Scientist: What surface does the binder cover on this target, a TfoX family protein from Alphaproteobacteria?

Colleague: It covers a patch of strands and loops where aromatic side chains lie among arginines and lysines. All the structures and effects we discuss are computational estimates, not measurements.

Scientist: The target sequence is: MRRSQDFFEIDLATARKPDFVDFLEAEFNRLVKVETLRFFGGWQFRAAGKQFAILMRDVLYFIADPAMRAELEAAGSQPFSYHKDGRLVVVGRYFSAPDDVMDDIDKLHHWTARAINIS

The starting binder, a helical miniprotein, is: SEEEKEFEKEMKKLAKEYFKKAKKAIKKGFKAIRKFRKEARKFLNKLGETENDNLMEFHLELNEIVNTLEKAEYLAKIGKKEEAKKLLKELLNQ

Predicted structure:
Amino acid sequence: MRRSQDFFEIDLATARKPDFVDFLEAEFNRLVKVETLRFFGGWQFRAAGKQFAILMRDVLYFIADPAMRAELEAAGSQPFSYHKDGRLVVVGRYFSAPDDVMDDIDKLHHWTARAINIS
Amino acid sequence: SEEEKEFEKEMKKLAKEYFKKAKKAIKKGFKAIRKFRKEARKFLNKLGETENDNLMEFHLELNEIVNTLEKAEYLAKIGKKEEAKKLLKELLNQ
Repeated sequence: MRRSQDFFEIDLATARKPDFVDFLEAEFNRLVKVETLRFFGGWQFRAAGKQFAILMRDVLYFIADPAMRAELEAAGSQPFSYHKDGRLVVVGRYFSAPDDVMDDIDKLHHWTARAINIS
Repeated sequence: SEEEKEFEKEMKKLAKEYFKKAKKAIKKGFKAIRKFRKEARKFLNKLGETENDNLMEFHLELNEIVNTLEKAEYLAKIGKKEEAKKLLKELLNQ
């Protein structure tokens, strides 16, 4: 019988990053030096100590100021949200990357640079 | 652990103080709002480093307050002062 505690005894300080996080980290580092850290069950990305993006439930979100939000909304992006006591709570600081950034690395780099300059 | 519970209790208390400070800054004006927002971002960054899921809702709630303040500052900057006042008034009523 496999013991569930042994299976889940991964040291958080040494826990392996998912392949998708490694990919994003590598691409972001092509633009600037990036720190990758845990963030509430997901991941965050920082440049010069300032958060510019998070990865939550496998969805990449960029930090967006009001001007950037309008552009992201036009591209079909949605804000991060969660449920509290049966209500949907929207966190408008974080907007999902447009769907095509995974098919177009230049678009990924474009939005990343935009988010870094806001922080 | 007992230290994690004490840290959690302290962070929740501090987050509630930031909610109160947001309302004070709104009543004082945009200069106070900008000062508050910058200080609240430092706290949010620290809180985000904890990885304590029990603090996530406080972090996200404060993030939304600070984001709304940023939006109000932007609206005022582009001349939409009545829209900015509406957002700030809604925050005061929370």

What does E51I+E70I do to that first baseline?

Colleague: It is predicted to impair binding. The binder's Glu51, in a loop, rests against target Arg38, while its Glu70, in helix 3, grazes target Pro66. With two isoleucines there is no reliable pose, and we cannot tell which is responsible.

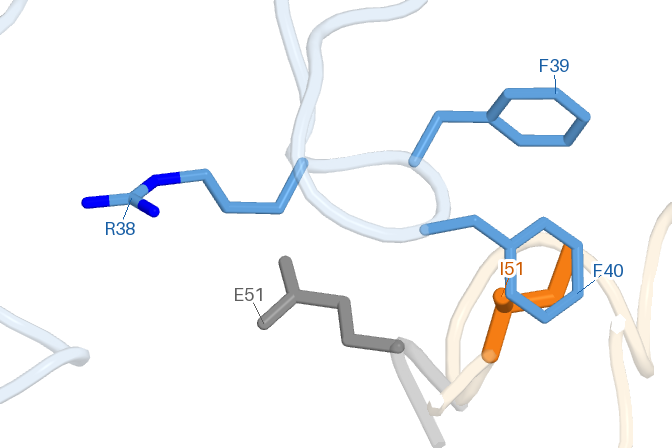
E51I is overlaid on the earlier pose near target Arg38, Phe39 and Phe40, with the old side chain gray, the new one orange and target residues blue. Only one of the repeated predictions is pictured each time, with dashes for its possible hydrogen bonds; the description keeps to bonds found in a majority of the models.

Scientist: What about H59W, in helix 3?

Colleague: Computed binding goes up sharply. The binder's His59 lies against target Phe39 and Phe40, and tryptophan keeps both while reaching target Gln51. The larger ring probably covers this aromatic patch better. The pose also shifts, and binder Asn45 meets target Leu37. This variant becomes the baseline, so later contacts start from its pose.

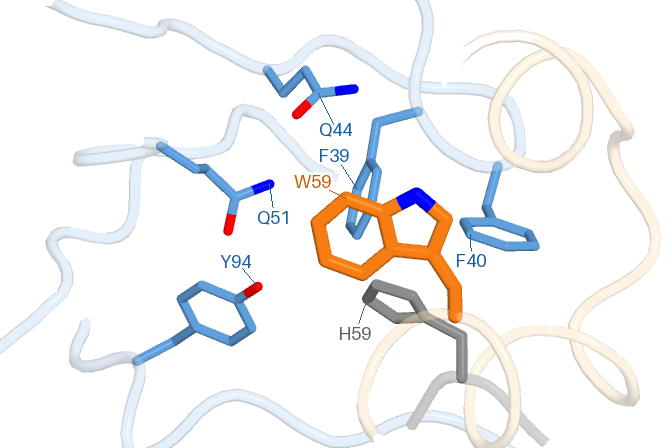
H59W is shown with target Phe39, Phe40, Gln44, Gln51 and Tyr94.

Scientist: And R41Q+W59R?

Colleague: That is predicted to be strongly deleterious, with no dependable pose. Glutamine removes the binder's Arg41 charge, in helix 2, from beside target Arg46, which could ease repulsion. But arginine at 59 puts a charge where a ring meets two phenylalanines. I suspect the lost ring, though the mutations are not separated.

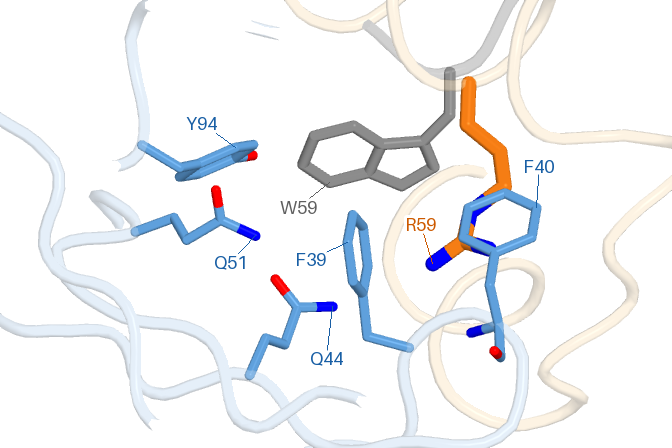
W59R is overlaid on the earlier pose near target Phe39, Phe40, Gln51 and Tyr94.

Scientist: How does F19K fare, in helix 1?

Colleague: It is predicted to be neutral. Neither phenylalanine nor lysine makes a lasting contact with the target from there, and the baseline stays.

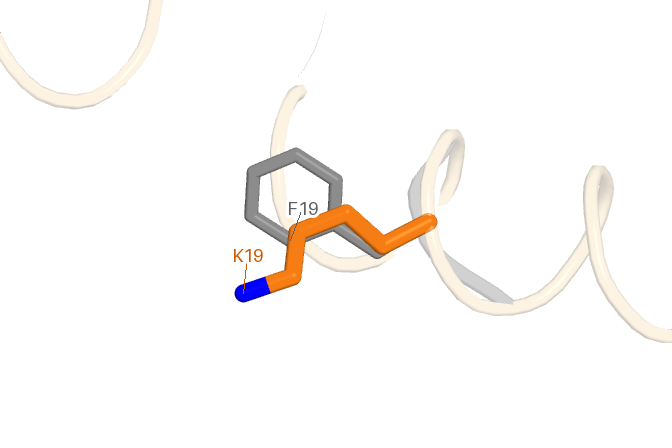
F19K is shown with the old binder overlaid on the new pose and no target residue close enough to draw.

Scientist: What happens with E49K+N54F?

Colleague: Computed binding drops steeply, and the pose becomes uncertain. The binder's Glu49, in helix 2, just brushes target Arg38, so lysine would bring like charges together. Its Asn54, in helix 3, hydrogen-bonds to target Asp85, backbone included, which a phenylalanine ring cannot do. Either could explain the loss.

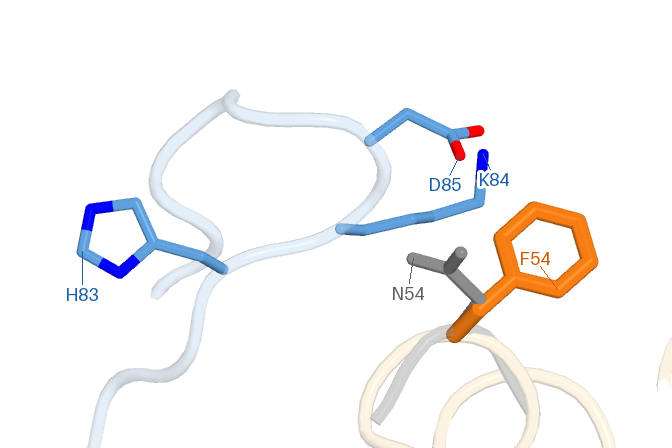
N54F is overlaid on the earlier pose near target His83, Lys84 and Asp85.

Scientist: Next is E57R, in helix 3.

Colleague: It is expected to reduce affinity greatly. The binder's Glu57 lies against target Lys84, forms a salt bridge with it, and makes a backbone hydrogen bond to target Tyr82. Arginine replaces these with a positive charge beside the lysine. Binder Asn54 also loses its bonds to target Asp85, and Asn45 leaves target Leu37, so the disruption seems to spread.

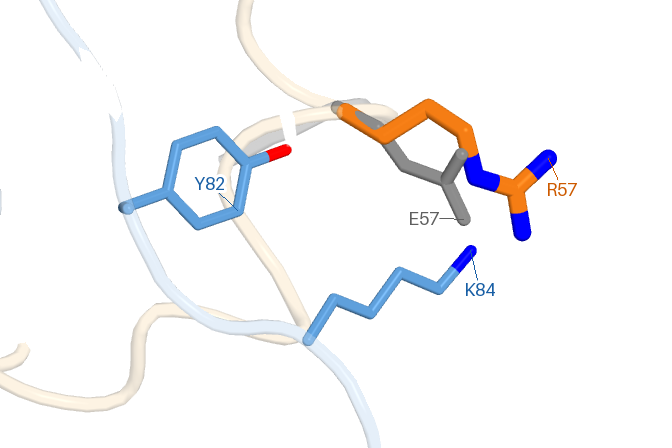
E57R is shown with target Tyr82 and Lys84, the old binder overlaid on the new pose.

Scientist: What about E49Y?

Colleague: It is computed to be very unfavorable, and no convincing pose emerges. The faint contact between binder Glu49 and target Arg38 hardly explains that. Both variants that remove this acid do badly, so its charge may matter near such a basic surface.

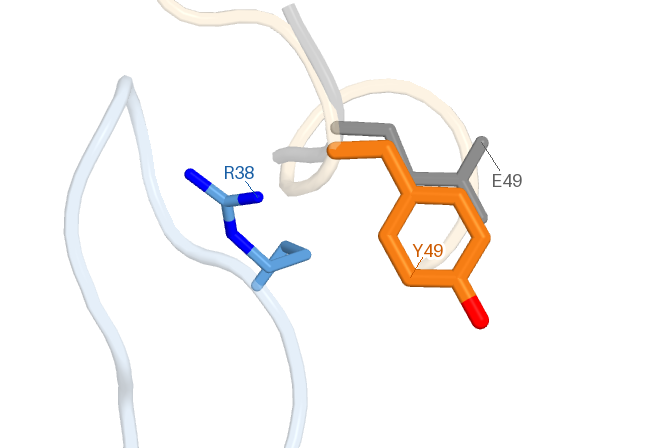
E49Y is overlaid on the earlier pose near target Arg38.

Scientist: And L55V+E57L, both in helix 3?

Colleague: The pair is predicted to impair binding severely, leaving no trustworthy pose. The binder's Leu55 only skims target Phe40, while leucine at 57 cannot form the salt bridge to target Lys84. Together with E57R, this suggests the acid is needed, although valine, which suits helices poorly, may contribute.

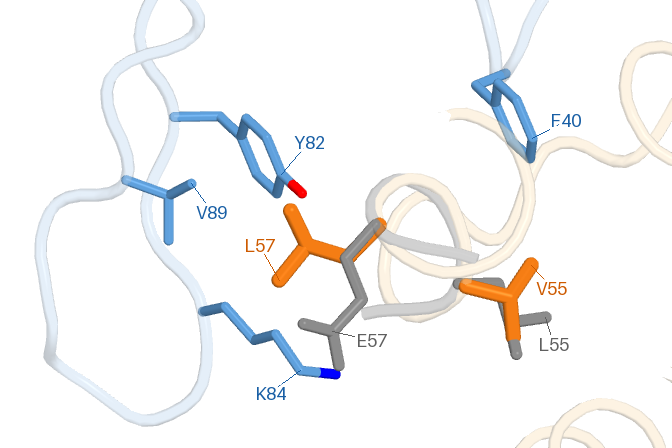
L55V+E57L is shown with target Phe40, Tyr82, Lys84 and Val89.

Scientist: What does L60R do?

Colleague: Computed binding goes down a long way. The binder's Leu60, in helix 3, nestles against target Val91 and Tyr94. With arginine the pose is unresolved, plausibly because a charge is costly to bury against those largely nonpolar side chains.

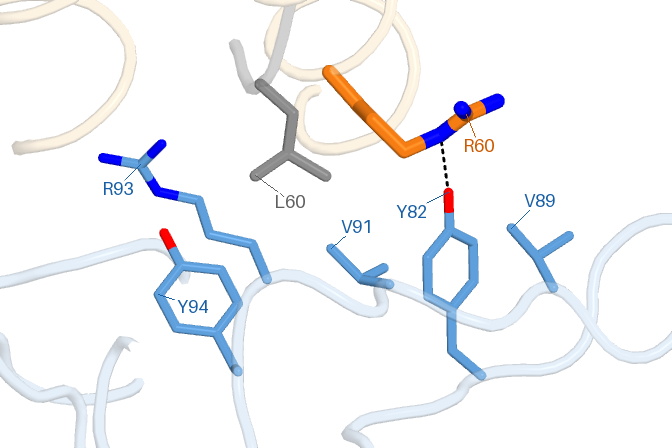
L60R is shown with target Tyr82, Val89, Val91, Arg93 and Tyr94.

Scientist: And E57R+L60K?

Colleague: Those are predicted to be highly deleterious, again without a reliable pose. The binder gives up its acid facing target Lys84 and its leucine facing target Val91 and Tyr94. E57R alone already has a large computed cost, so we learn little about the lysine itself.

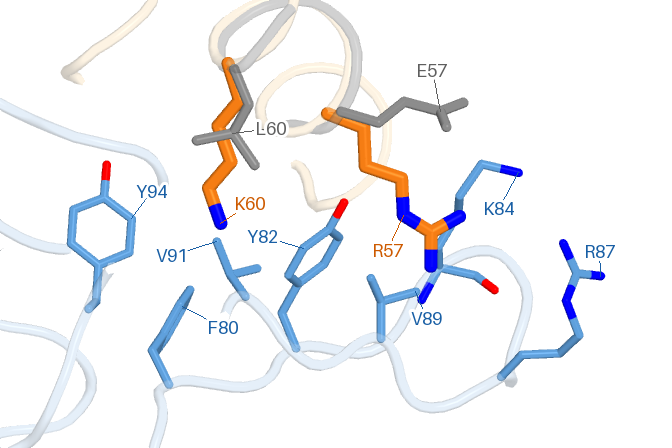
E57R+L60K is overlaid on the earlier pose near target Phe80, Tyr82, Lys84, Val91 and Tyr94.

Scientist: How about E51K, in the loop?

Colleague: Computed binding is essentially unchanged. In this baseline, binder Glu51 sits against target Gly41, while lysine lightly touches Gly41 and Phe40. The negative charge seems dispensable here, but the baseline keeps glutamate.

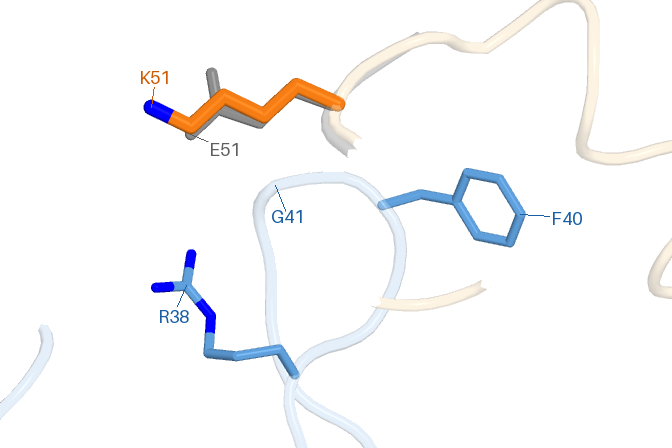
E51K is shown with target Arg38, Phe40 and Gly41.

Scientist: What comes of Y18F+N63D?

Colleague: It is expected to enhance affinity. Binder position 18, in helix 1, has no steady target contact before or after. In helix 3, Asn63 has none either, but Asp63 forms a salt bridge with target Arg93. Binder Arg41 also settles against target Arg46, while binder Asn45 loses its contacts with target Leu37 and Arg46. The salt bridge is a plausible cause, but neither mutation is tested alone. Both enter the baseline.

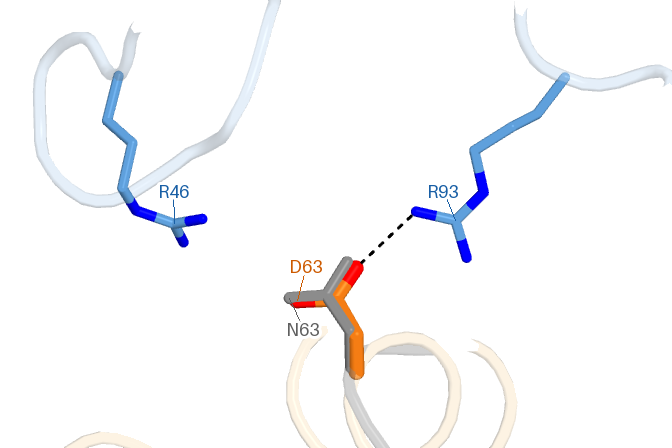
N63D is shown with target Arg46 and Arg93, the old binder overlaid on the new pose.

Scientist: And E51D?

Colleague: It is computed to be unfavorable. The shorter acid only grazes target Phe40 and Gly41, where glutamate rests on Gly41. Binder Thr50 loses its packing on target Phe40, although Asn45 regains a hydrogen bond to target Arg46. Since lysine is tolerated, length may matter more than charge, but its contacts are just as faint, so the explanation is incomplete.

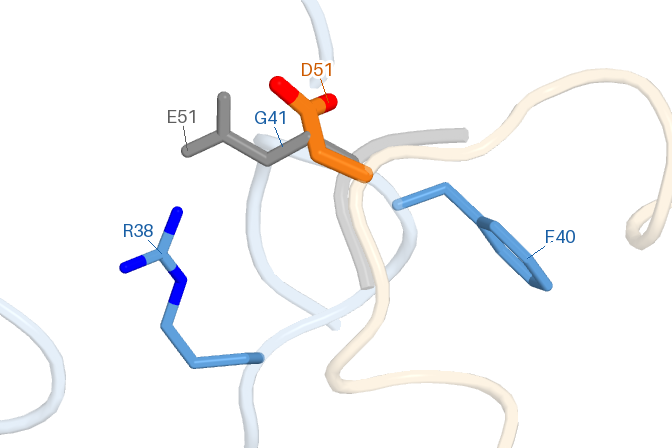
E51D is shown with target Arg38, Phe40 and Gly41.

Scientist: What about K12E+E70L?

Colleague: It is expected to reduce affinity substantially. Binder position 12, in helix 1, makes no lasting contact either way, and position 70 trades a slight touch on target Lys50 for slight ones on Ala48 and Gly49. The larger changes lie elsewhere. Binder Gly48 and Asn54 lose hydrogen bonds to the backbone of target Phe39 and Asp85 respectively, Thr50 leaves Phe40, and binder Glu4 approaches the like-charged Asp85. Binder Leu55 gains packing on target Phe40, and Asp63 a salt bridge to target Arg46, apparently without compensating. Which mutation drives this is unclear.

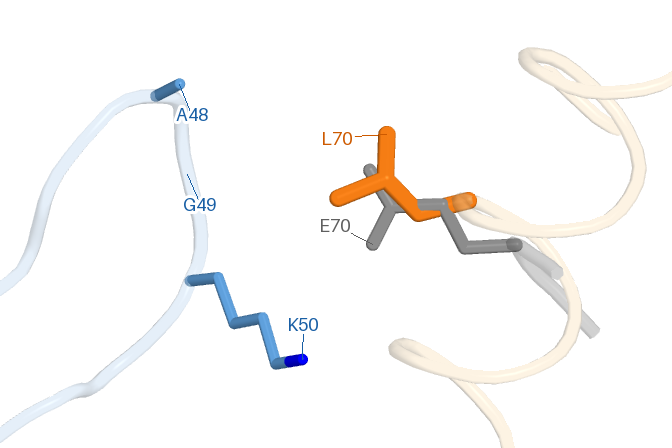
E70L is shown with target Ala48, Gly49 and Lys50.

Scientist: How does E51A fare?

Colleague: It is predicted to impair binding markedly, with no dependable pose. Alanine removes most of the binder side chain that lies on target Gly41. That fits a need for length: glutamate and lysine serve, while variants with aspartate, isoleucine or alanine fall behind, though isoleucine comes with a second mutation.

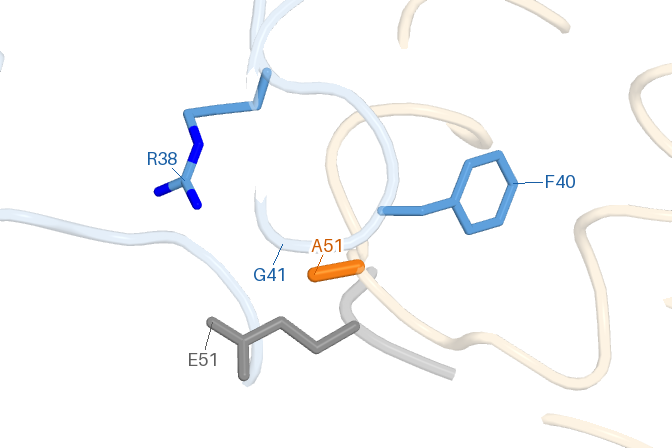
E51A is overlaid on the earlier pose near target Arg38, Phe40 and Gly41.

Scientist: And K46R, in the binder's helix 2?

Colleague: It is predicted to be neutral. The lysine has no steady contact, whereas arginine reaches target Phe8. Binder Glu70 also packs against target Lys50, but Thr50 loses target Phe40. The gains and loss may cancel, and the baseline stays.

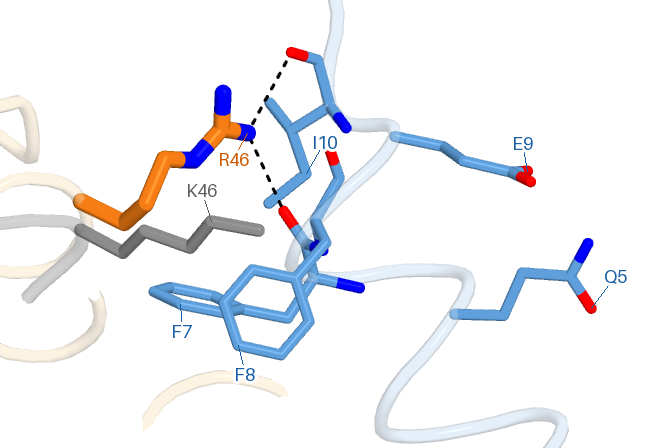
K46R is shown with target Gln5, Phe7, Phe8, Glu9 and Ile10.

Scientist: Which design is best overall?

Colleague: The one carrying Y18F+H59W+N63D. Its computed binding is far better than the start's, and its interface is predicted with confidence. Its sequence is: SEEEKEFEKEMKKLAKEFFKKAKKAIKKGFKAIRKFRKEARKFLNKLGETENDNLMEFWLELDEIVNTLEKAEYLAKIGKKEEAKKLLKELLNQ

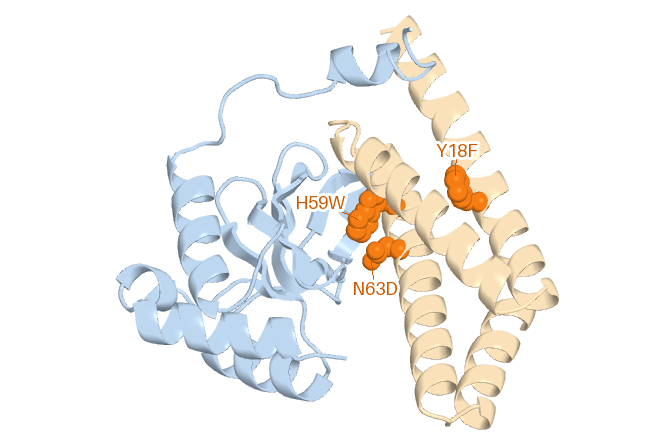
The final complex shows the target in pale blue, the binder in pale orange and the side chains that differ from the start as orange spheres.

Scientist: So what does this target want from a binder?

Colleague: The predictions favor a nonpolar center on helix 3 with acids around it. The binder needs a large aromatic at 59 against target Phe39 and Phe40, and a hydrophobic residue like Leu60 against target Val91 and Tyr94. Binder Met56, never varied, covers target Phe40, Phe80 and Tyr82. Around these, binder Glu57 pairs with target Lys84, and binder Asp63 and Glu64 with target Arg93, though neither of those two is tested alone.

The favored design also keeps hydrogen bonds from binder Asn54 to target Asp85, and from the binder's Gly48 backbone to target Phe39 and Phe40. It retains glutamate at 49 and a long side chain at 51. The predictions argue against shortening that side chain, removing the acids at 49 or 57, or putting positive charge at 57, 60 and probably 59.